# Designing an antibody Fv against an Acinetobacter phage protein

Our target was a phage protein from Acinetobacter: MKIKEGGGMEDNKLEPTEIVRGEMGTWTHPVYSKYMNEHLENEEYVSREEWEKFRNHFGVDVVMFWMESSVNSDDWEIMMDDCDITKWDPIAPNGFFLIDINFSEDDAYAIFARNKYESEVA

The starting Fv, numbered sequentially along each chain, was: VH: QVQLVQSGAEVKKPGSSVKVSCKASGYTFTSYFIHWVRQAPGQGLEWIGVIDSEDGETAYNQKFKGRATITADKSTSTAYMELSSLRSEDTAVYYCARTRRFEGDLEYFLSVWGQGTLVTVSS VL: QIQLTQSPSSLSASVGDRVTITCSASSSIESVYWYQQKPGKAPKAWIYKYGVLASGVPSRFSGSGSGTDYTLTISSLQPEDFATYYCQQDEDDPLTFGGGTKVEIK

The two are predicted to dock like this:
């Protein structure tokens, strides 16, 4: 009997991990990064269907926040002009953990996940 | 400055068509979806549909499928919504609004809205 | 499609009052968005999913709820808060809005 490659590897489990933001303030969860590279390499965006597949694969809820809507316009303009979001500390909703904080073409964003099947840590 | 500027008010007869434009400025047009939402006088908000401004893919509220056509022109950064076979109950203010295209499919939060276009359908 | 029922459809309140607006979904959803609209103006993005306030929204606003029942609360109503508030879901097509709750001065 041949063991399936995806069934025995801990690197397929999406869970909170140490966040070490880069010099410009970006960071991507390694499990999230691997999934996106393997499934969405040539996509310009992640469709609703692809997010549903992602959520089902890891058993998580997902939410995204945009920096332009989260900080005042003066701070936003400075951070975008400097290409430096180290001062943006988006607050995770209760029970969520960060999986991606990065630039888009015109803004910056933060993506959070929460395990659907486990109790929140109080 | 991020803006969505819509075309002016229209008065139409029943059975005709209307085409409303939504001109974007101050941001990269192809990085966002454009939604169309209407509001009849004294009523709430009703979603018509959405377009991916990069590849032109659309999705519609089934209520409007067959009558609404949403298009986008990347060269002018303009989205359009055409509604055919107009009836008096189509009298409403029509809004365009945007959501993030990249990873924005997670969240359809309509962050920036056009000023609205009143379409009056009367005989 | 998921229907959102807001209540009350309108309310009158005085400056300083605590105001609670409800949004009930026809089936279980994860969260709702909220918009504020003043007469003659387009709606404004107000509260994200899971109760996160949009930029510039005062801390007297809060959003909460789960399953089918969601609320927007204003802890101490201010003159600039008199508006109509709409909830929205994006979990199932088509996108739908609640019918709105008009908050008026008493």
């Amino acid at each position: 009997m041949k063991i399936k490659e995806g069934g025995g590897m801990e690197d397929n489990k999406l869970e909170p991990t140490e966040i070490v933001r880069g010099e410009m303030g970006t960071w991507t969860h390694p499990v999230y990064s691997k999934y996106m590279n393997e499934h969405l390499e040539n996509e310009e965006y992640v469709s609703r269907e692809e997010w549903e597949k992602f959520r089902n694969h890891f058993g998580v809820d997902v939410v995204m926040f945009w920096m332009e809507s989260s900080v005042n316009s003066d701070d936003w303009e400075i951070m975008m002009d400097d290409c430096d979001i180290t001062k943006w500390d988006p607050i995770a909703p209760n029970g969520f953990f960060l999986i991606d904080i990065n630039f888009s073409e015109d803004d910056a964003y933060a993506i959070f996940a929460r395990n659907k099947y486990e109790s929140e840590v109080a | 400055q991020v803006q969505l500027v819509q075309s002016g008010a229209e008065v139409k007869k029943p059975g005709s068509s209307v085409k409303v434009s939504c001109k974007a400025s101050g941001y990269t047009f192809t990085s966002y979806f454009i939604h169309w939402v209407r509001q009849a006088p004294g009523q709430g908000l009703e979603w018509i549909g959405v377009i991916d401004s990069e590849d032109g893919e659309t999705a519609y509220n089934q209520k409007f499928k067959g009558r609404a056509t949403i298009t986008a022109d990347k060269s002018t950064s303009t989205a359009y919504m055409e509604l055919s076979s107009l009836r008096s109950e189509d009298t409403a203010v029509y809004y365009c609004a945007r959501t993030r295209r990249f990873e924005g499919d997670l969240e359809y939060f309509l962050s920036v809205w056009g000023q609205g276009t009143l379409v009056t359908v009367s005989s | 499609q998921i229907q959102l029922t807001q209540s009350p459809s309108s309310l009158s309140a005085s400056v300083g009052d605590r105001v609670t607006i409800t949004c009930s979904a026809s089936s279980s959803i994860e969260s709702v968005y909220w918009y504020q609209q003043k007469p003659g103006k387009a709606p404004k993005a107000w509260i994200y999913k899971y109760g996160v306030l949009a930029s510039g929204v005062p801390s007297r606003f809060s959003g909460s709820g789960s399953g089918t029942d969601y609320t927007l609360t204003i802890s101490s109503l201010q003159p600039e808060d008199f508006a109509t508030y709409y909830c929205q879901q994006d979990e199932d097509d088509p996108l739908t809005f609640g019918g709105g709750t008009k908050v008026e001065i008493k």

All the structures and binding outcomes here were computed, and none was measured.

## Around the heavy and light CDRs

Let's begin with heavy E57I, in CDR-H2. The starting Fv, our template, could not be placed reliably on the target, so the glutamate had no known partner. Carrying heavy E57I, the binder was predicted to attach about as firmly as before. Its placement stayed uncertain, and the template was kept.

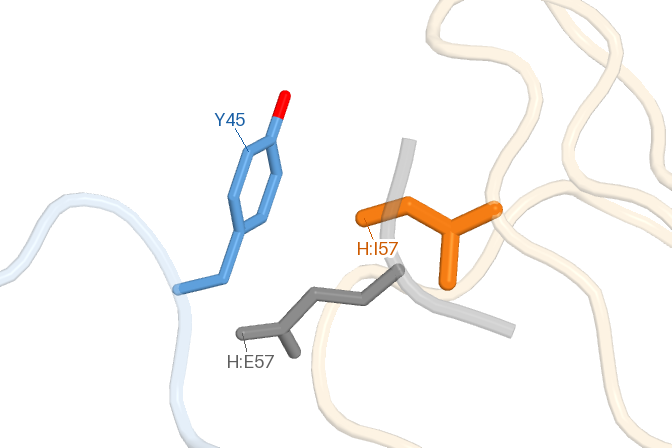
Heavy E57I is shown with target Y45, the old side chain in gray, the new one in orange and the target in blue. Here and below, any dashes link polar atoms that lie close in one sampled model; the text goes by what most predictions agree on, which may be fewer bonds.

Heavy F102L replaced a CDR-H3 ring, whose contacts were also unknown, with a branched aliphatic side chain. In terms of predicted binding, it left the binder on par with the template. No dependable arrangement emerged, and phenylalanine stayed.

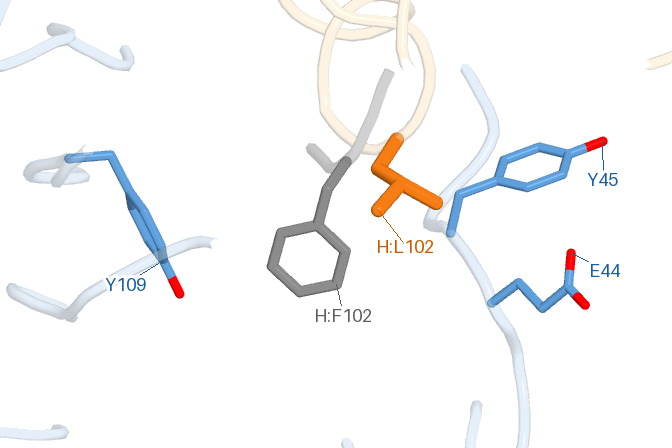
Heavy F102L is shown with target E44, Y45 and Y109.

Over in CDR-L2, light V52Y enlarged a valine with no assignable partner. The bottom line was that predicted binding hardly moved. The added ring did not settle the Fv onto a site, and it was not retained.

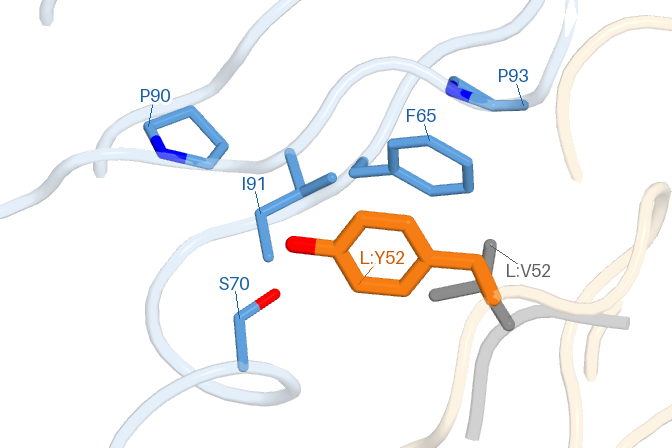
Light V52Y appears with target F65, S70, P90, I91 and P93.

Heavy E54Y exchanged another CDR-H2 glutamate of unknown role for tyrosine. With this substitution, the complex was expected to form about as readily. The tyrosine found no consistent partner on the target, which may be why it added nothing, and the template stood.

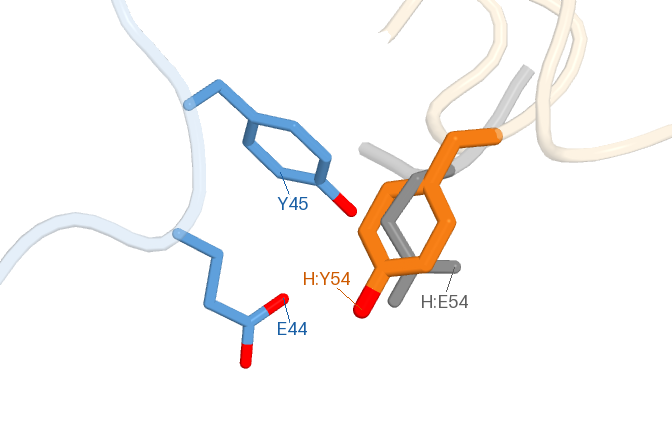
Heavy E54Y appears with target E44 and Y45.

Heavy R101H put a shorter, mostly neutral side chain in place of a CDR-H3 arginine whose contacts were unresolved. On a quick reading of the prediction, it seemed neutral for binding. The histidine did not engage the target in any lasting way, and we kept the arginine.

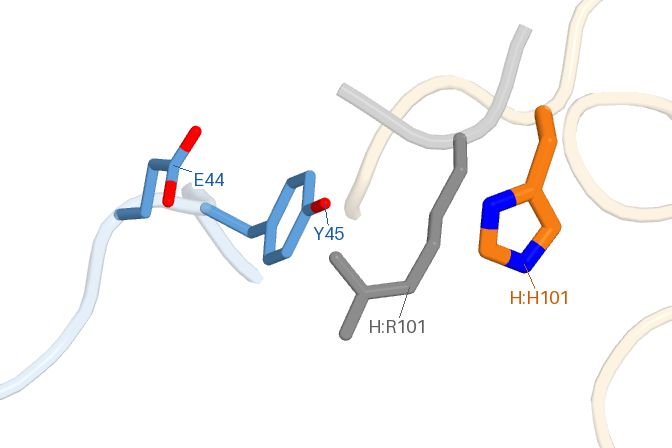
Heavy R101H is drawn with target E44 and Y45.

Light V52G removed the side chain of that CDR-L2 valine, still without a known partner. With glycine there, the binder was predicted to hold on with roughly equal firmness. It remained unplaced, so neither enlarging nor trimming this position had changed the template.

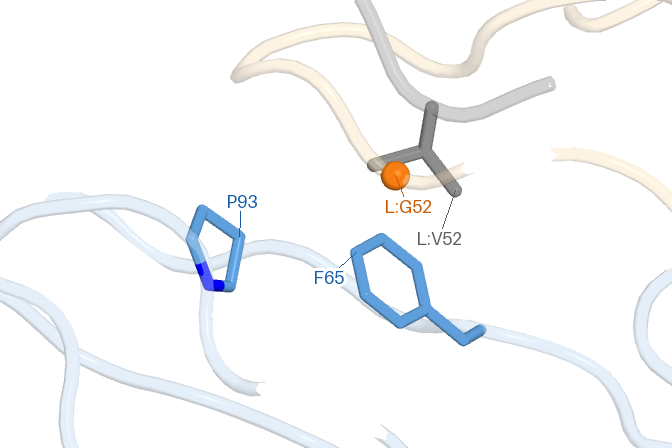
Light V52G is drawn with target F65 and P93.

Nearby, light Y50K turned a CDR-L2 tyrosine with undetermined contacts into lysine. For binding the target, the prediction made this design inferior to the template, and it was dropped. Perhaps a flat ring suited the position better than a flexible cation, but with neither complex defined, contacts could not explain the loss.

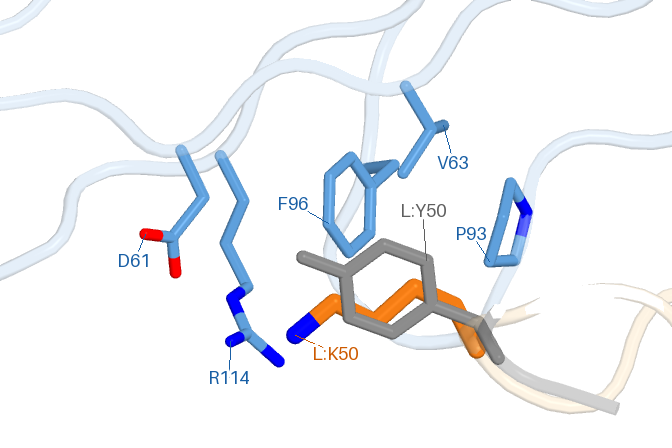
Light Y50K is shown with target D61, V63, P93, F96 and R114.

## Along heavy CDR-H3

Heavy Y108P replaced a tyrosine of unknown contacts with proline, which restricts the backbone. The upshot was essentially unaffected binding in the prediction. The proline made no persistent contact with the target and was not carried forward.

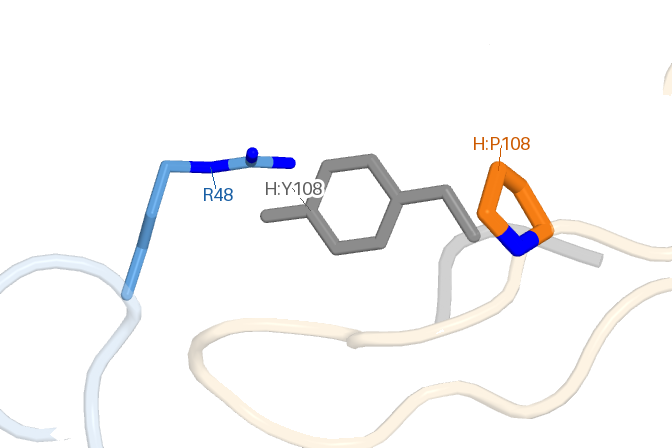
Heavy Y108P is shown with target R48.

Heavy R100V took the charge and reach from an arginine that had no identifiable partner. Given this change, the complex was predicted to form about as easily as before, and arginine stayed. The Fv still lacked a reliable position, so the tie said little about what this residue might do in a settled interface.

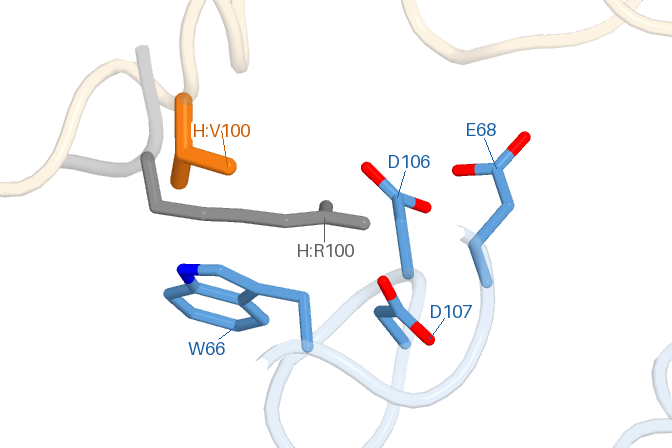
Heavy R100V appears with target W66, E68, D106 and D107.

Heavy F102V shrank the loop's unplaced phenylalanine further than leucine had. In brief, it looked neutral for computed binding. Again there was no trustworthy placement, and neither aliphatic replacement displaced the ring from the template.

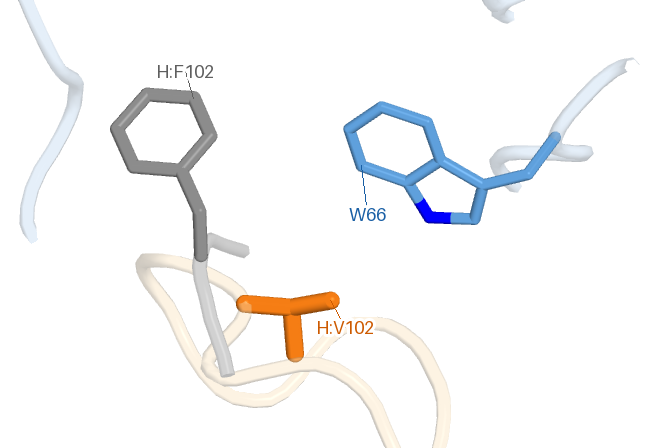
Heavy F102V appears with target W66, the old binder superimposed on the new pose.

Heavy E107P swapped a glutamate, its partners likewise unknown, for proline. Carrying it, the binder was expected to attach about as firmly as the template, which was retained. The proline had no regular contact with the target, so stiffening the loop here apparently offered little.

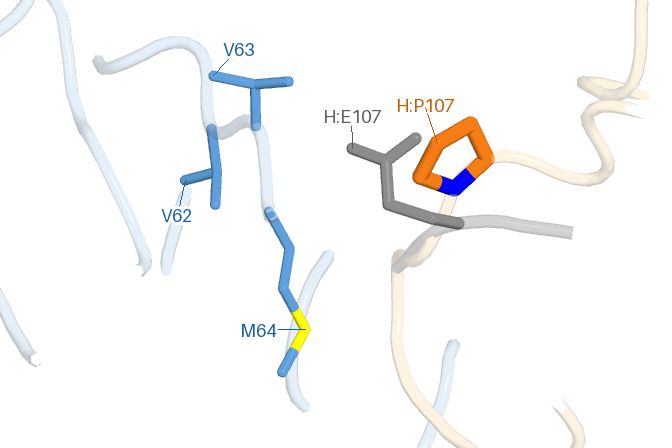
Heavy E107P is drawn with target V62, V63 and M64.

Heavy D105W put a large indole in place of a small aspartate with no established contacts. In terms of predicted binding, this design was superior to the template, and it became the new one.

Now we had an interface to look at. The tryptophan lay against target W51, in a helix, and target V62, V63 and M64, along a strand. These residues are hydrophobic, and a broad ring can shield them from water, whereas a carboxylate is costly to bury. The tryptophan probably gave the loop an anchor.

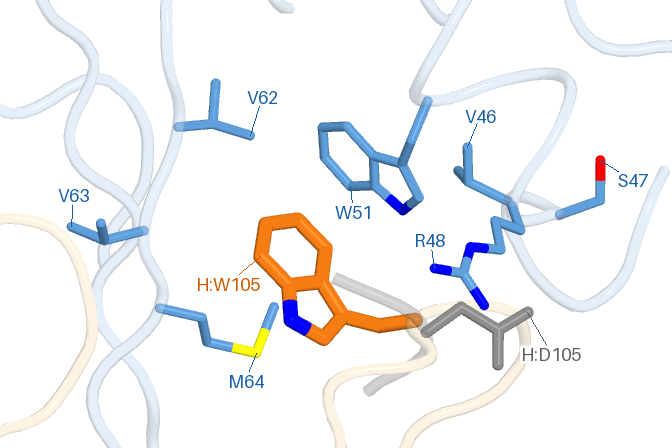
Heavy D105W is drawn with target V46, S47, R48, W51, V62, V63 and M64.

## Light CDR-L2 and the target strand

Light K49L changed a CDR-L2 lysine that only grazed target V62. The bottom line was improved binding in the prediction, and the leucine joined heavy W105 in the template.

The leucine itself just brushed target V62 and V63. Elsewhere, heavy T28 gained a hydrogen bond to target E68 and light E30 a salt bridge with target R55, while heavy L106 eased away from target R48. Such faint local contact hardly explained the gain. Removing a charge beside a hydrophobic strand may have let the whole Fv sit more comfortably.

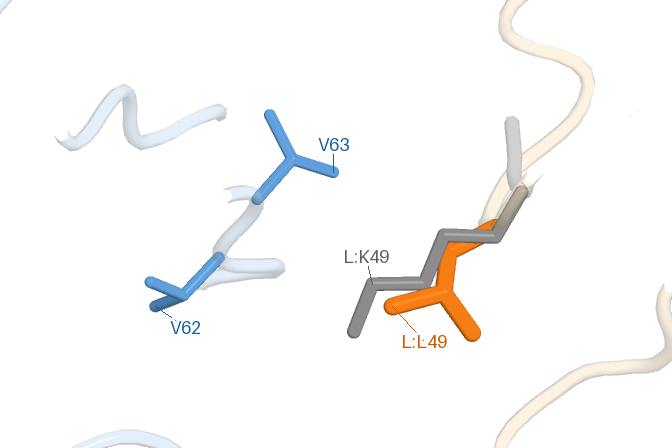
Light K49L is shown with target V62 and V63.

The next design combined light Y48D with light V52I. The framework residue light Y48 had rested on target V63 and F65 and hydrogen-bonded to the backbone of target M64, while light V52 nestled against target F65, P93 and F96. With both substitutions, the complex was predicted to form far less readily, and neither was kept.

The Fv could no longer be placed with any certainty. The likelier culprit was the aspartate, which removed a ring and brought charge to a hydrophobic surface. Isoleucine might also have crowded its site, however, and the two were not tested separately.

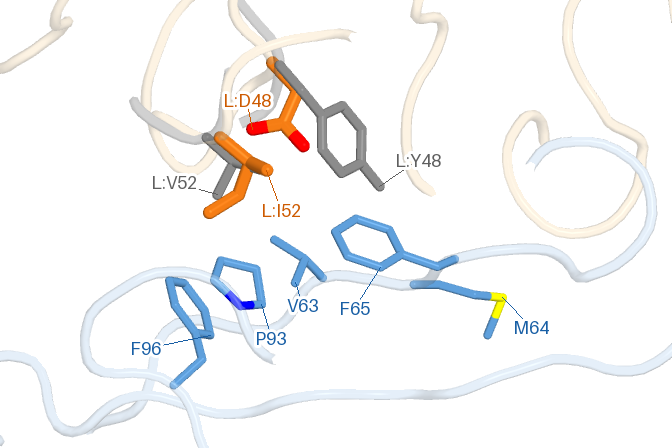
Light Y48D and V52I are shown with target V63, M64, F65, P93 and F96, the variant superimposed on the earlier design's pose.

## Heavy CDR-H1 and CDR-H3

Heavy T28K came together with heavy W105D. In CDR-H1, the threonine had hydrogen-bonded to target E68 through both backbone and side chain, and the tryptophan had covered target W51 and V62 through M64. In short, the pair seemed to hurt predicted binding badly, and the template stood.

The Fv shifted on the target. Heavy K28 formed a salt bridge with target E105, heavy D105 lay against target R48, heavy L106 moved onto target W51 and V62, and light S55 met target S70. Gone were the hydrogen bonds from heavy Y32 to target S69 and from heavy G104 to target R48, along with the bridge between light E30 and target R55. Since the tryptophan had helped on its own, its removal plausibly did much of the damage, though the lysine may have contributed.

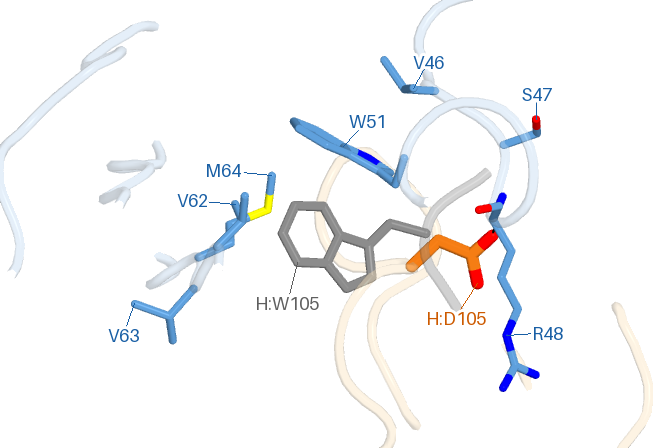
Heavy W105D appears with target V46, S47, R48, W51, V62, V63 and M64.

Heavy R100E reversed the charge of a CDR-H3 arginine that, in this template, leaned on target W66 and formed a salt bridge with target D107. Carrying the glutamate, the binder was predicted to attach far less firmly, so arginine stayed.

The glutamate hydrogen-bonded to target S69, as did heavy R98, while heavy Y32 met target E68 and heavy R101 took up target W66. Heavy F102 left target M64 and W66, and heavy G104 lost its backbone bond to target R48. Arginine can lie across an indole while pairing with an acid, and glutamate would probably have been repelled by that same acid. Recall that valine had been tolerated here, but in a template with no defined interface, where there may have been no salt bridge to lose.

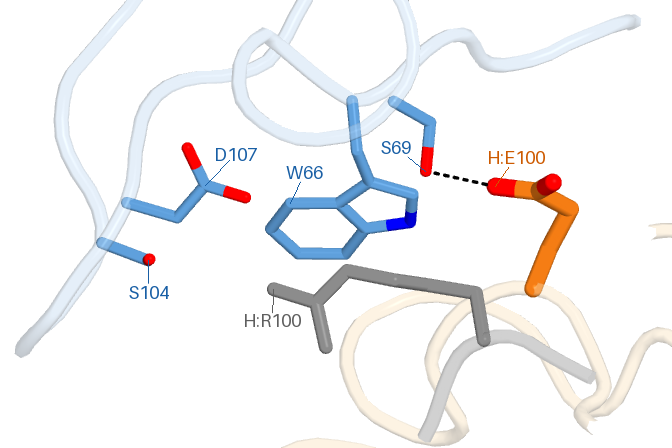
Heavy R100E appears with target W66, S69, S104 and D107.

Heavy G104M and heavy L106D changed the residues on either side of the CDR-H3 tryptophan. The glycine had shared a backbone-to-backbone hydrogen bond with target R48, which the leucine only skimmed. For binding the target, the prediction put this design above the template, and both substitutions were carried forward.

Heavy M104 settled against target M64 and Y109 and made a backbone hydrogen bond to target W51. Heavy D106 lay against target Y45 and hydrogen-bonded to it, with a backbone hydrogen bond to target R48 as well. Heavy E103 moved from target Y45 to W66 and gained a hydrogen bond to target S104. Methionine probably extended the hydrophobic contact while aspartate suited its polar rim, but neither could be credited alone.

Notice that heavy F102 lost target M64 and W66 here too. That suggested those contacts were replaceable, and perhaps not the main cost of heavy R100E.

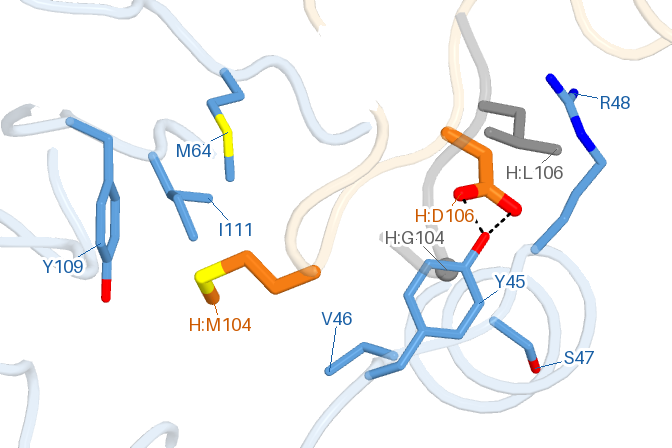
Heavy G104M and L106D are drawn with target Y45, R48, M64, Y109 and their neighbors, the old binder superimposed on the new pose.

## The interface as a whole

That last design was the best overall, and was predicted to bind far better than the start, through a confidently modelled interface. It carried heavy G104M, D105W and L106D, together with light K49L.

Its sequence was: VH: QVQLVQSGAEVKKPGSSVKVSCKASGYTFTSYFIHWVRQAPGQGLEWIGVIDSEDGETAYNQKFKGRATITADKSTSTAYMELSSLRSEDTAVYYCARTRRFEMWDEYFLSVWGQGTLVTVSS VL: QIQLTQSPSSLSASVGDRVTITCSASSSIESVYWYQQKPGKAPKAWIYLYGVLASGVPSRFSGSGSGTDYTLTISSLQPEDFATYYCQQDEDDPLTFGGGTKVEIK

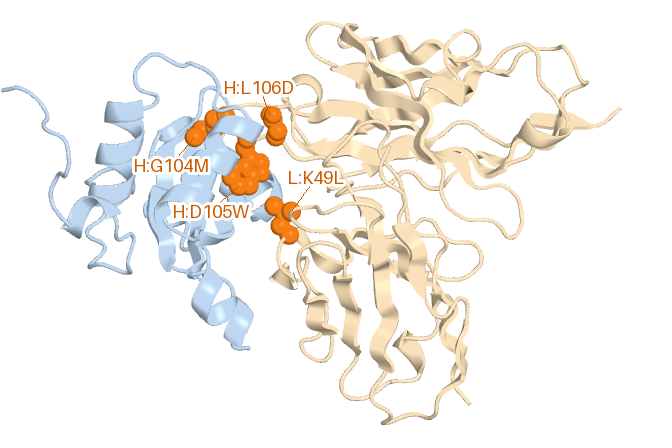
The final complex is shown with the target in pale blue, the binder in pale orange and the side chains that differ from the start as orange spheres.

So what did this target want? Above all, the predictions favored hydrophobic cover for its strand from V62 to F65 and the nearby W51. That meant a large aromatic at heavy 105, with methionine beside it at heavy 104. On the light side, they favored leucine over lysine at 49, with tyrosines retained at 48 and 50 against the strand and valine at 52 against target F65, P93 and F96.

Around that core, the favored design matched polar partners. Heavy R100 paired with target D107 while resting on target W66, and heavy E103 and D106 hydrogen-bonded to target S104 and Y45, respectively. Heavy T28 and Y32 did the same for target E68 and S69. Light E30 bridged to target R55 and K116, despite sitting near the like-charged target D61, and light D90 bridged to target R48, although neither light-chain acid was ever varied.

The predictions argued against an acid at heavy 100, and against designs that traded the aromatics at heavy 105, light 48 or light 50 for charged residues, bearing in mind that light 48 was changed only as part of a pair.